Side-Chain Changes in a Minibinder Against an araC/xylS-Type Domain

The target is an HTH araC/xylS-type domain-containing protein from Bacteroidota. Domains of this family typically bind DNA through helix-turn-helix motifs. All structures here are modeled and all effects on binding are computed from them; nothing has been tested in the laboratory.

Target sequence: MSVFIILIGYFGLKQKEIFIQYPDSSIEYVTEPKPKYSGVVMKETDAKKYVSKIRSFMSNEKPYLDANLSLPGLAEKLNIPSHHLSRVINEQFNVNFFDFVNQYRVDEVKSRMDNPEFENLTILGIAFDCGFNTKSAFNRVFKKLTGFTPSEYKKQL

The starting binder is a 66-residue helical minibinder.

Starting design: SMKEELEEIIEEIAFLTYKQAKKKLEKKYGNVSYEVIYPLQKVYNEDLDLTEEEIKNLLDKLKENQ

Backbone model:
Amino acid sequence: MSVFIILIGYFGLKQKEIFIQYPDSSIEYVTEPKPKYSGVVMKETDAKKYVSKIRSFMSNEKPYLDANLSLPGLAEKLNIPSHHLSRVINEQFNVNFFDFVNQYRVDEVKSRMDNPEFENLTILGIAFDCGFNTKSAFNRVFKKLTGFTPSEYKKQL
Amino acid sequence: SMKEELEEIIEEIAFLTYKQAKKKLEKKYGNVSYEVIYPLQKVYNEDLDLTEEEIKNLLDKLKENQ
């Protein structure tokens, strides 16, 4: 009884809408569901190439400015399988996908706060332009990653 | 309430890697897949406003192997 209710509710209601935000449907159902591959060696030279490619892409193309950026969407842009990207972020950068992207977004916000070109924008306006979805998410993430509220940080500039 | 229960779980894993979150949740819930962990982390990091039904579905999925 409960197994059927759980499966129907999970797949038939709102869970698809949560995953629909991702362009790569493979991540929704099968991408890296088991940790058994966490011990399978990605060769060190391959890992270093992926890390370098990911860092370069983030710096050059700034995909994190898109509030709708997803793990499968970033994987597609990098031409890397989603489970490889997830693995590299987890094992080489030692963060989850959301923290990975948010660090870039916070760094961009910090840079724009100190740039006269953006002095007519509010802090929240800058945050939305940098890919944050809500004021609450921005404030929480900014304080977590910098140790300061956005207003406190700006006063120190 | 279910909302409070979900919030406690999410706060425990919000900033963990997938591997760390999986290991932590498995102690209580048994096998937990990426299919469950990713949306839990997404809810927190994107401050998603979930309906009661969505909350129930996430909790049910988390507990399915308990």

In its modeled pose, the loop after the binder's first helix lies along target residues Asn90 to Asn96. Here the backbones of binder Ala14 and Leu16 hydrogen-bond to target Asn96, and that of Tyr18 to target Asn90. Binder Phe15 rests against target Lys144. The third helix places Tyr38, Gln41, Lys42 and Asn45 around target Phe98, and Tyr44 against target Arg140. Just beyond it, binder Asp47 hydrogen-bonds to target Thr134 and Ser136. This design is the first baseline.

Trial 1 makes the changes T17Q/Y38R. Loop residue Thr17 touches target Asn90, Asn94 and Val95, while Tyr38, on the third helix, lies against target Leu71 and Phe98. Predicted affinity falls, and the baseline stays. The model finds no reliable placement for the variant. One plausible reason is that arginine brings charge, but no aromatic ring, to a greasy patch.

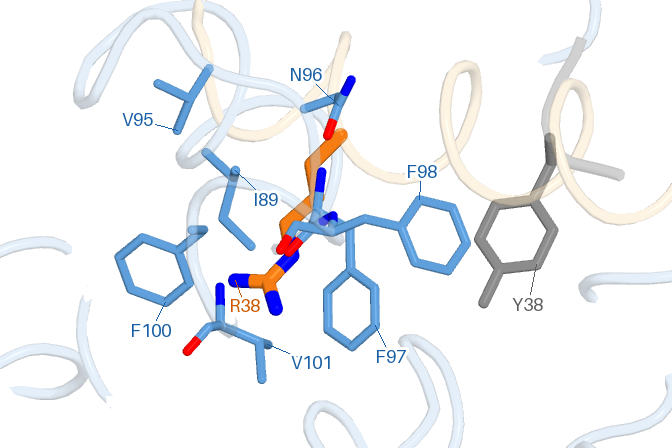
Y38R, with the old side chain gray, the new one orange and target residues blue, including Phe97 and Phe98. The close-ups each come from a single predicted structure, whose polar contacts are dashed; the discussion ignores those that don't recur across predictions.

Trial 2 tests V32W/S33I, two larger hydrophobic side chains in the loop before the third helix. Neither original residue has a steady target contact. The pair is expected to be a weaker binder than the baseline, which is kept. The variant's pose is uncertain, and the contacts don't explain the loss.

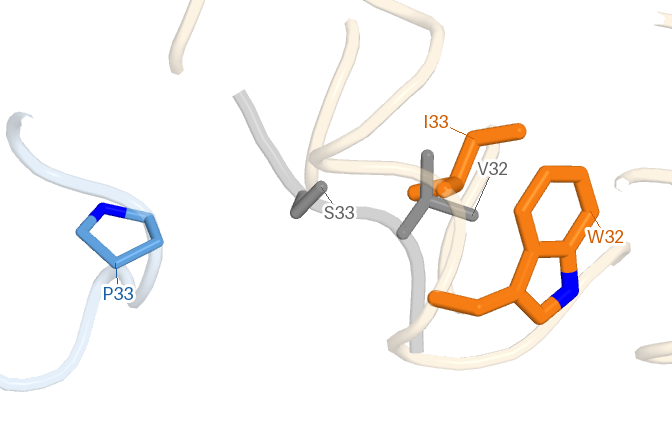
V32W and S33I, drawn with target Pro33.

Trial 3 returns to position 38 with Y38L/E64I. Tyr38 still rests on target Leu71 and Phe98; Glu64, on the last helix, has no steady contact. The paired change is predicted to destabilize the complex, so the baseline is unchanged. No dependable pose emerges. Leucine is hydrophobic but lacks tyrosine's ring and hydroxyl, which may matter here, although E64I could also contribute.

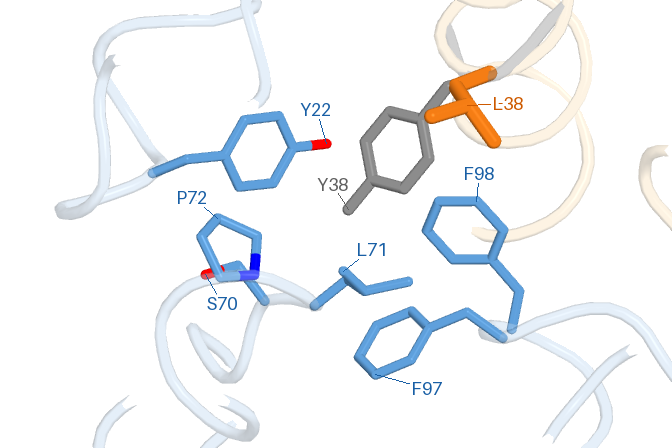
Y38L, drawn with target residues including Leu71, Phe97 and Phe98.

Trial 4 combines Y18I/D47H. Tyr18, at the start of the second helix, hydrogen-bonds through its backbone to target Asn90, and the loop residue Asp47 hydrogen-bonds to target Thr134 and Ser136. Predicted affinity decreases, and the baseline carries on. The new contacts can't be read with confidence. Histidine lacks aspartate's negative charge, a possible handicap near target Arg140.

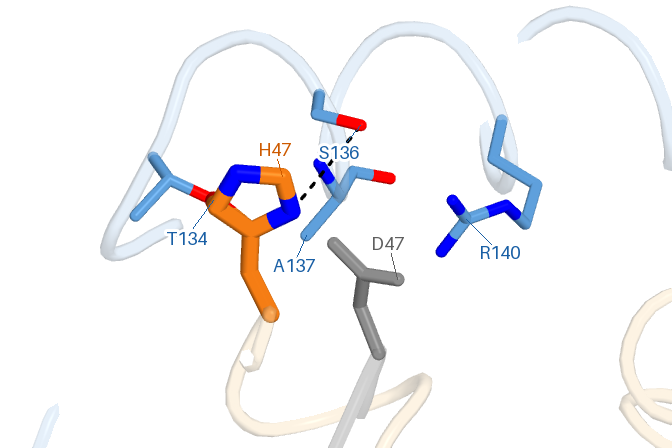
D47H, drawn with target Thr134, Ser136, Ala137 and Arg140.

Trial 5 makes F15D/Y44F. Phe15 sits in the first loop against target Lys144; Tyr44, on the third helix, lies on target Arg140 and hydrogen-bonds to it through its backbone. Predicted affinity rises by a large margin, and this design becomes the new baseline. Asp15 now forms a salt bridge with target Lys144, despite lying near the like-charged Asp99, while Phe44 keeps both contacts of its predecessor. The pose also shifts, bringing binder Leu58 against target Phe19. Opposite charges meeting at position 15 probably help, but the two changes were not separated.

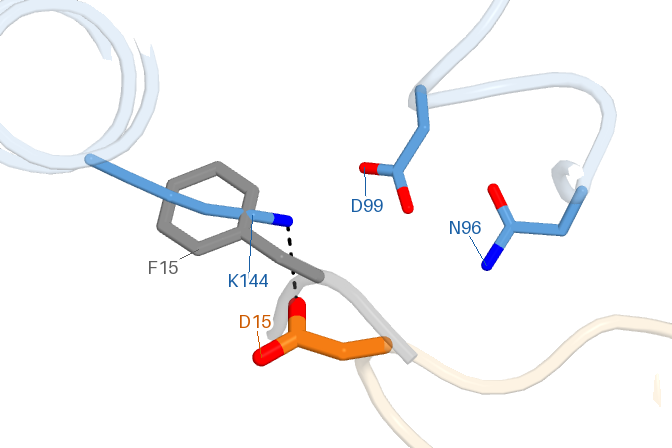
F15D, drawn with target Asn96, Asp99 and Lys144.

Trial 6 applies L16F/Q41G to the new baseline. Leu16 hydrogen-bonds through its backbone to target Asn96, and Gln41, on the third helix, touches target Asn96 and Phe98. The variant is expected to be a far weaker binder and is set aside. Its pose is unreliable. Glycine has no side chain to cover those two target residues, which may account for part of the drop.

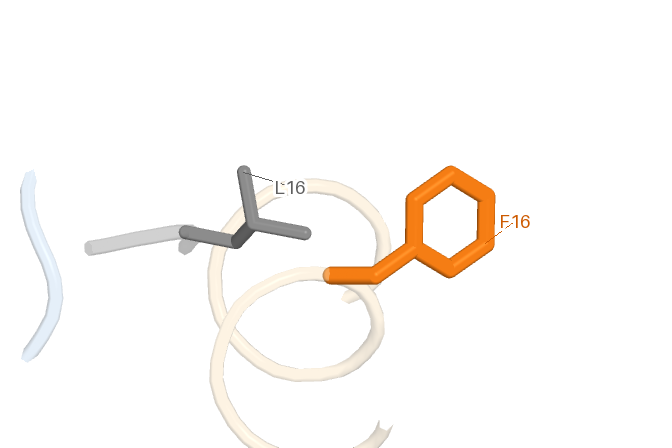
L16F, with no target residue close enough to be drawn.

Trial 7 tries T17L/N45M. Thr17 now touches target Asn94 and Val95. Asn45, on the third helix, lies against target Phe98, hydrogen-bonds to target Asn102, and reaches Arg140 through its backbone. The changes are predicted to destabilize the complex severely, leaving the baseline in place. No trustworthy pose is found. Methionine is a poor substitute for asparagine in hydrogen bonding, so the link to Asn102 is probably weakened.

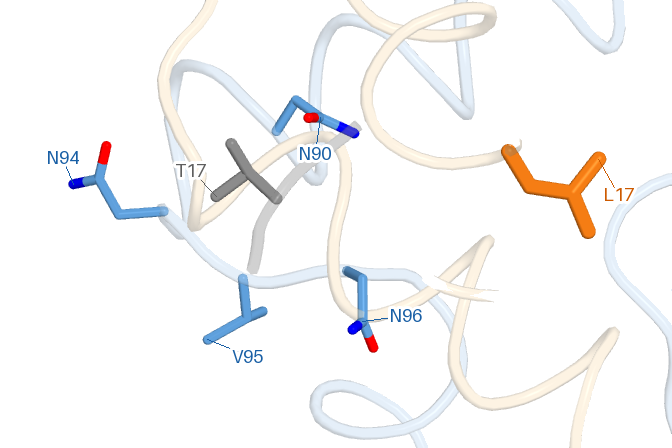
T17L, drawn with target Asn90, Asn94, Val95 and Asn96.

Trial 8 pairs K19N/D47E. Lys19, on the second helix, hydrogen-bonds through its backbone to target Asn90, and Asp47 hydrogen-bonds to target Ser136. Predicted affinity falls steeply, and the baseline remains. The model can't place the variant securely. Glutamate keeps the negative charge but is longer than aspartate, which may disturb the fit near Ser136; the share due to K19N is unknown.

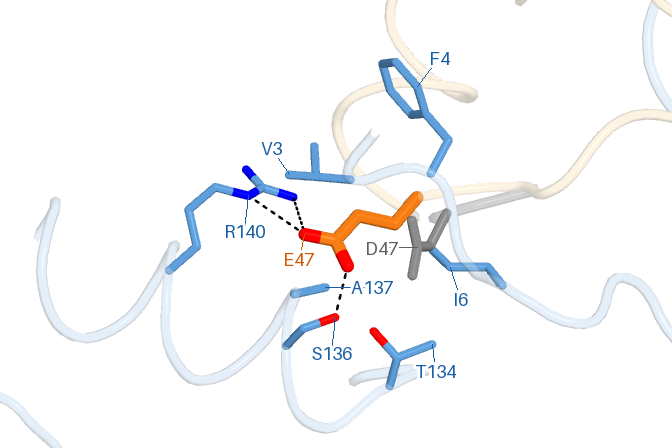
D47E, drawn with target residues including Thr134, Ser136 and Arg140.

Trial 9 introduces two aromatics, E7W/L50Y. Glu7, on the first helix, has no steady target contact, and loop residue Leu50 only grazes target Ile18. The result is a large predicted decrease in affinity, so neither change is kept. The pose is unresolved, and such slight starting contacts offer no clear explanation.

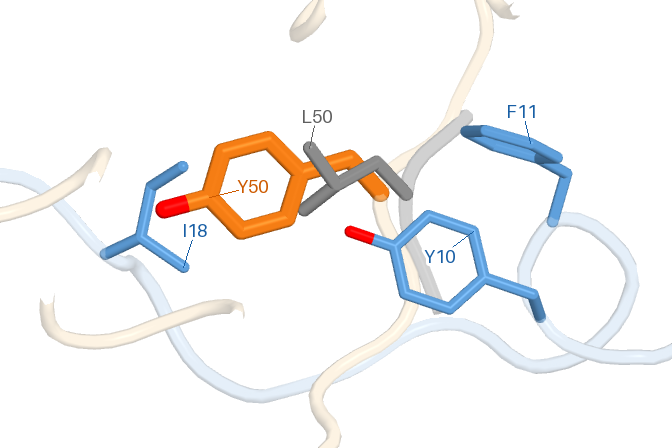
L50Y, drawn with target Tyr10, Phe11 and Ile18.

Trial 10 makes the neighboring changes E46F/D47E. Glu46, near the end of the third helix, lightly meets target Phe98, Asn133 and Thr134, and Asp47 again hydrogen-bonds to target Ser136. The pair is expected to reduce affinity greatly, and the baseline holds. Its contacts are not dependable. As in trial 8, the longer acid at position 47 may fit poorly, but E46F also swaps charge for a greasy ring.

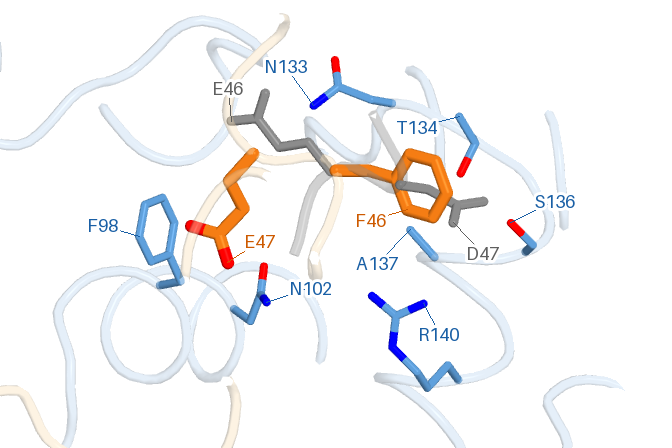
E46F and D47E, drawn with target residues including Phe98, Asn133 and Ser136.

Trial 11 tests F44N/L58I. Phe44 lies on target Arg140 and hydrogen-bonds to it through its backbone; Leu58, on the last helix, rests on target Phe19. This variant is predicted to be a much weaker binder, and the baseline is retained. Its pose remains unclear. Asparagine is smaller and has no ring to cover Arg140, a likely but unisolated cause.

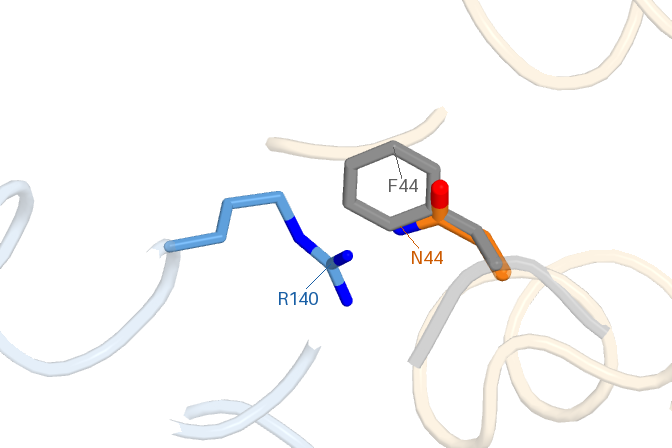
F44N, drawn with target Arg140.

Trial 12 combines L16V/N45G. Leu16 makes its backbone hydrogen bond to target Asn96, while Asn45 touches target Phe98 and hydrogen-bonds to Asn102. Predicted affinity drops sharply; the baseline does not change. The variant has no convincing pose. Glycine removes the side chain that reaches Asn102, which probably hurts, though L16V may contribute.

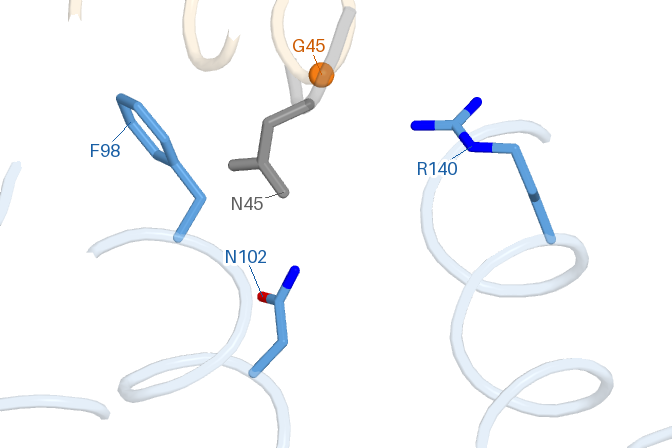
N45G, drawn with target Phe98, Asn102 and Arg140.

Trial 13 makes Y18D/E54D. Tyr18 contacts target Asn90 only through its backbone hydrogen bond, and Glu54, on the last helix, brushes target Gln15. The pair is predicted to stabilize the complex, a plain improvement, and becomes the new baseline. Asp18 keeps the backbone bond, and its side chain adds hydrogen bonds to target Ser86 and Asn90. Asp54 lightly meets Phe11 and Gln15. A small acid facing polar partners is a plausible source of the gain, although the pose shifts and E54D is not isolated.

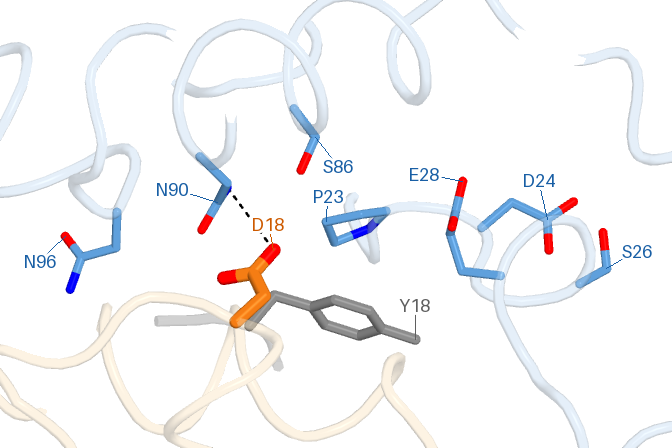
Y18D, drawn with target residues including Ser86, Asn90 and Asn96.

Trial 14 tests K42S/D54E, restoring the earlier residue at position 54. Lys42, on the third helix, lies against target Phe98; Asp54 lightly meets target Phe11 and Gln15. Predicted affinity decreases greatly, and the baseline stands. Ser42 still touches Phe98, and Glu54 now rests on Leu7 and Phe11, but binder Asn45 loses its hydrogen bond to Asn102. That lost polar link may be part of the cost.

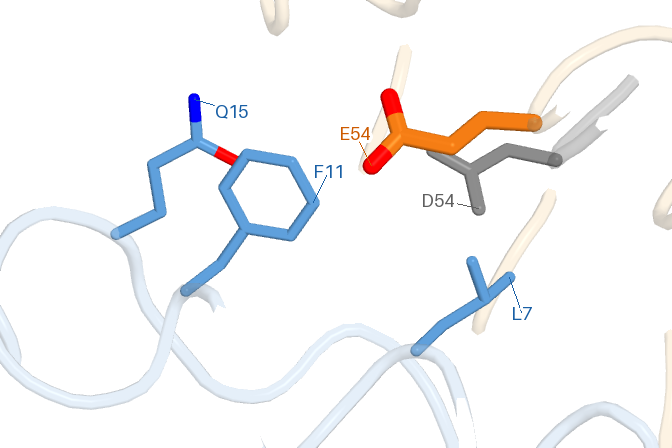
D54E, drawn with target Leu7, Phe11 and Gln15.

Trial 15 makes Y34H/L48V. Tyr34, on the third helix, has no steady target contact in the current pose, and loop residue Leu48 only skims target Ile18. Predicted affinity is essentially unchanged, and the baseline is kept. His34 gains a hydrogen bond to target Glu32, while Val48 has no steady contact. The new polar contact may simply be offset elsewhere as the pose shifts.

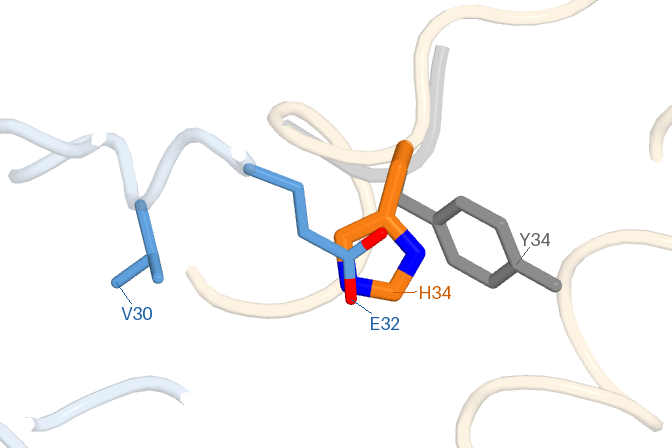
Y34H, drawn with target Val30 and Glu32.

Trial 16 tries K42F/E46S. Lys42 rests on target Phe98, and Glu46 grazes target Phe98, Asn133 and Thr134. The changes are expected to make a far weaker binder, so they are dropped. Phe42 touches both Ile18 and Phe98, yet Ser46 has no steady contact and binder Asp47 loses its hydrogen bond to the backbone of target Ala137. Added greasy contact apparently does not repay the polar loss.

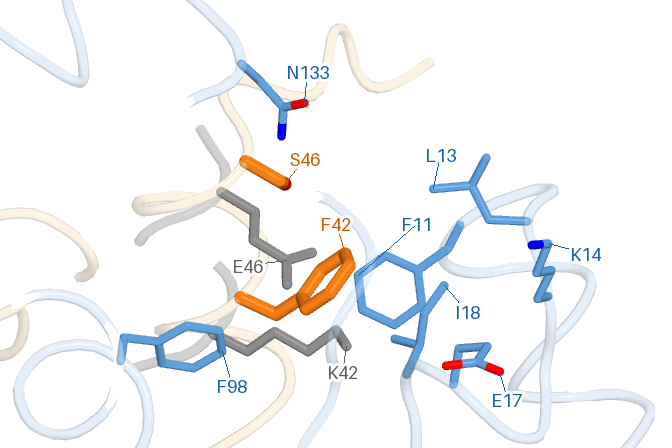
K42F and E46S, drawn with target residues including Ile18, Phe98 and Asn133.

Trial 17 combines K42I/D49S. Lys42 again lies on target Phe98, and loop residue Asp49 touches target Phe4. The complex is predicted to be strongly destabilized, and the baseline persists. Ile42 keeps the Phe98 contact, but Ser49 has no steady one, and the shifted pose costs Asp18 its side-chain hydrogen bonds to target Ser86 and Asn90. Losing those bonds is a likely contributor.

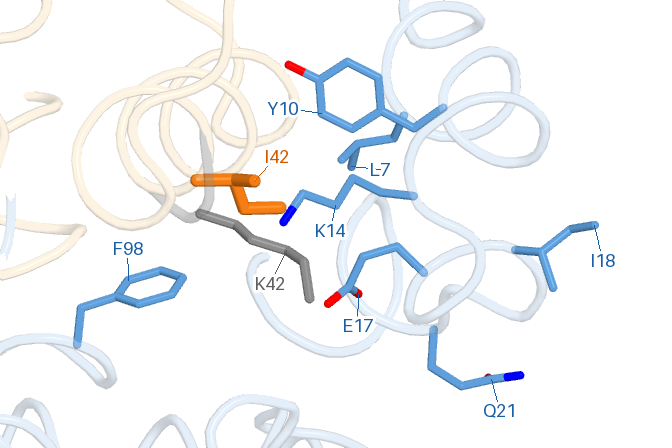
K42I, drawn with target residues including Ile18, Gln21 and Phe98.

Trial 18 makes D18T/Y38N. Asp18 hydrogen-bonds to target Ser86 and Asn90; Tyr38 rests on target Leu71, Phe97 and Phe98 and hydrogen-bonds to the backbone of Leu71. Predicted affinity falls by a wide margin, and the baseline is left as it is. The variant's pose is not reliable. Asparagine has no ring to cover the hydrophobic patch, while threonine lacks aspartate's charge; either change could matter.

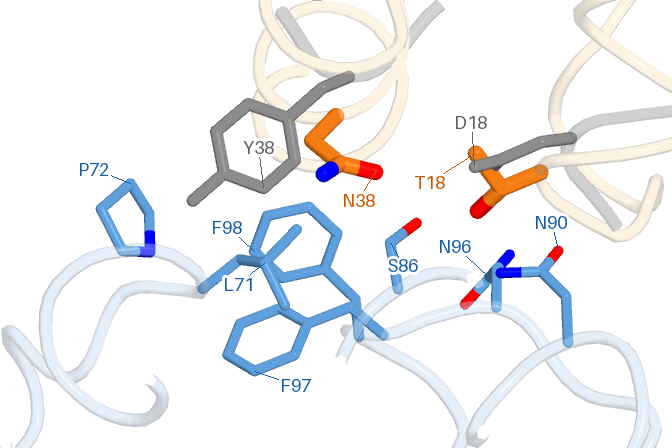
Y38N and D18T, drawn with target residues including Leu71, Ser86, Asn90 and Phe98.

The overall best is therefore the design from trial 13, which carries F15D, Y18D, Y44F and E54D and is predicted to bind far more strongly than the start.

Final design: SMKEELEEIIEEIADLTDKQAKKKLEKKYGNVSYEVIYPLQKVFNEDLDLTEEDIKNLLDKLKENQ

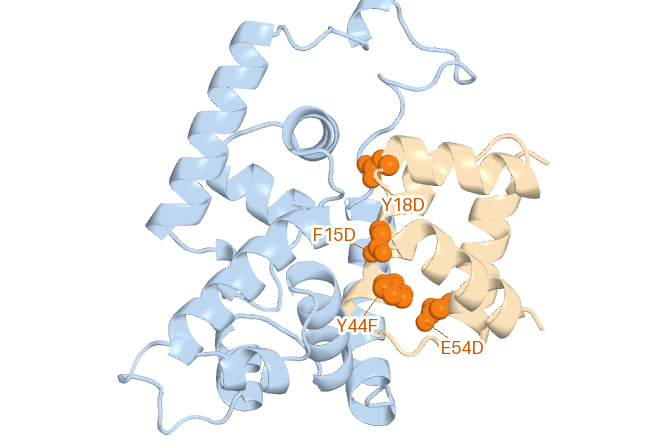
The whole final complex, with the target pale blue, the binder pale orange, and side chains that differ from the start as orange spheres.

For this target, the predictions favor a binder that matches polar edges with polar groups and covers the Leu71, Phe97 and Phe98 patch with an aromatic. At position 38, tyrosine is preferred over arginine, leucine and asparagine. Acids suit positions 15 and 18, facing target Lys144 and the Ser86/Asn90 pair; at 18, isoleucine and threonine both appear in weaker variants. Aspartate is favored at 47, near Ser136 and Arg140, over histidine or the longer glutamate. Asparagine at 45 suits Phe98 and Asn102 better than methionine or glycine, and an aromatic at 44 appears to suit Arg140. Lysine at 42 outranks serine, phenylalanine and isoleucine, even though all three still touch Phe98, so that contact alone is a poor guide. The predictions also advise against altering Thr17 or Leu16, and against adding bulky hydrophobics where the binder has little contact. Position 34 looks more tolerant. Because every trial changed two residues together, these single-position preferences remain tentative.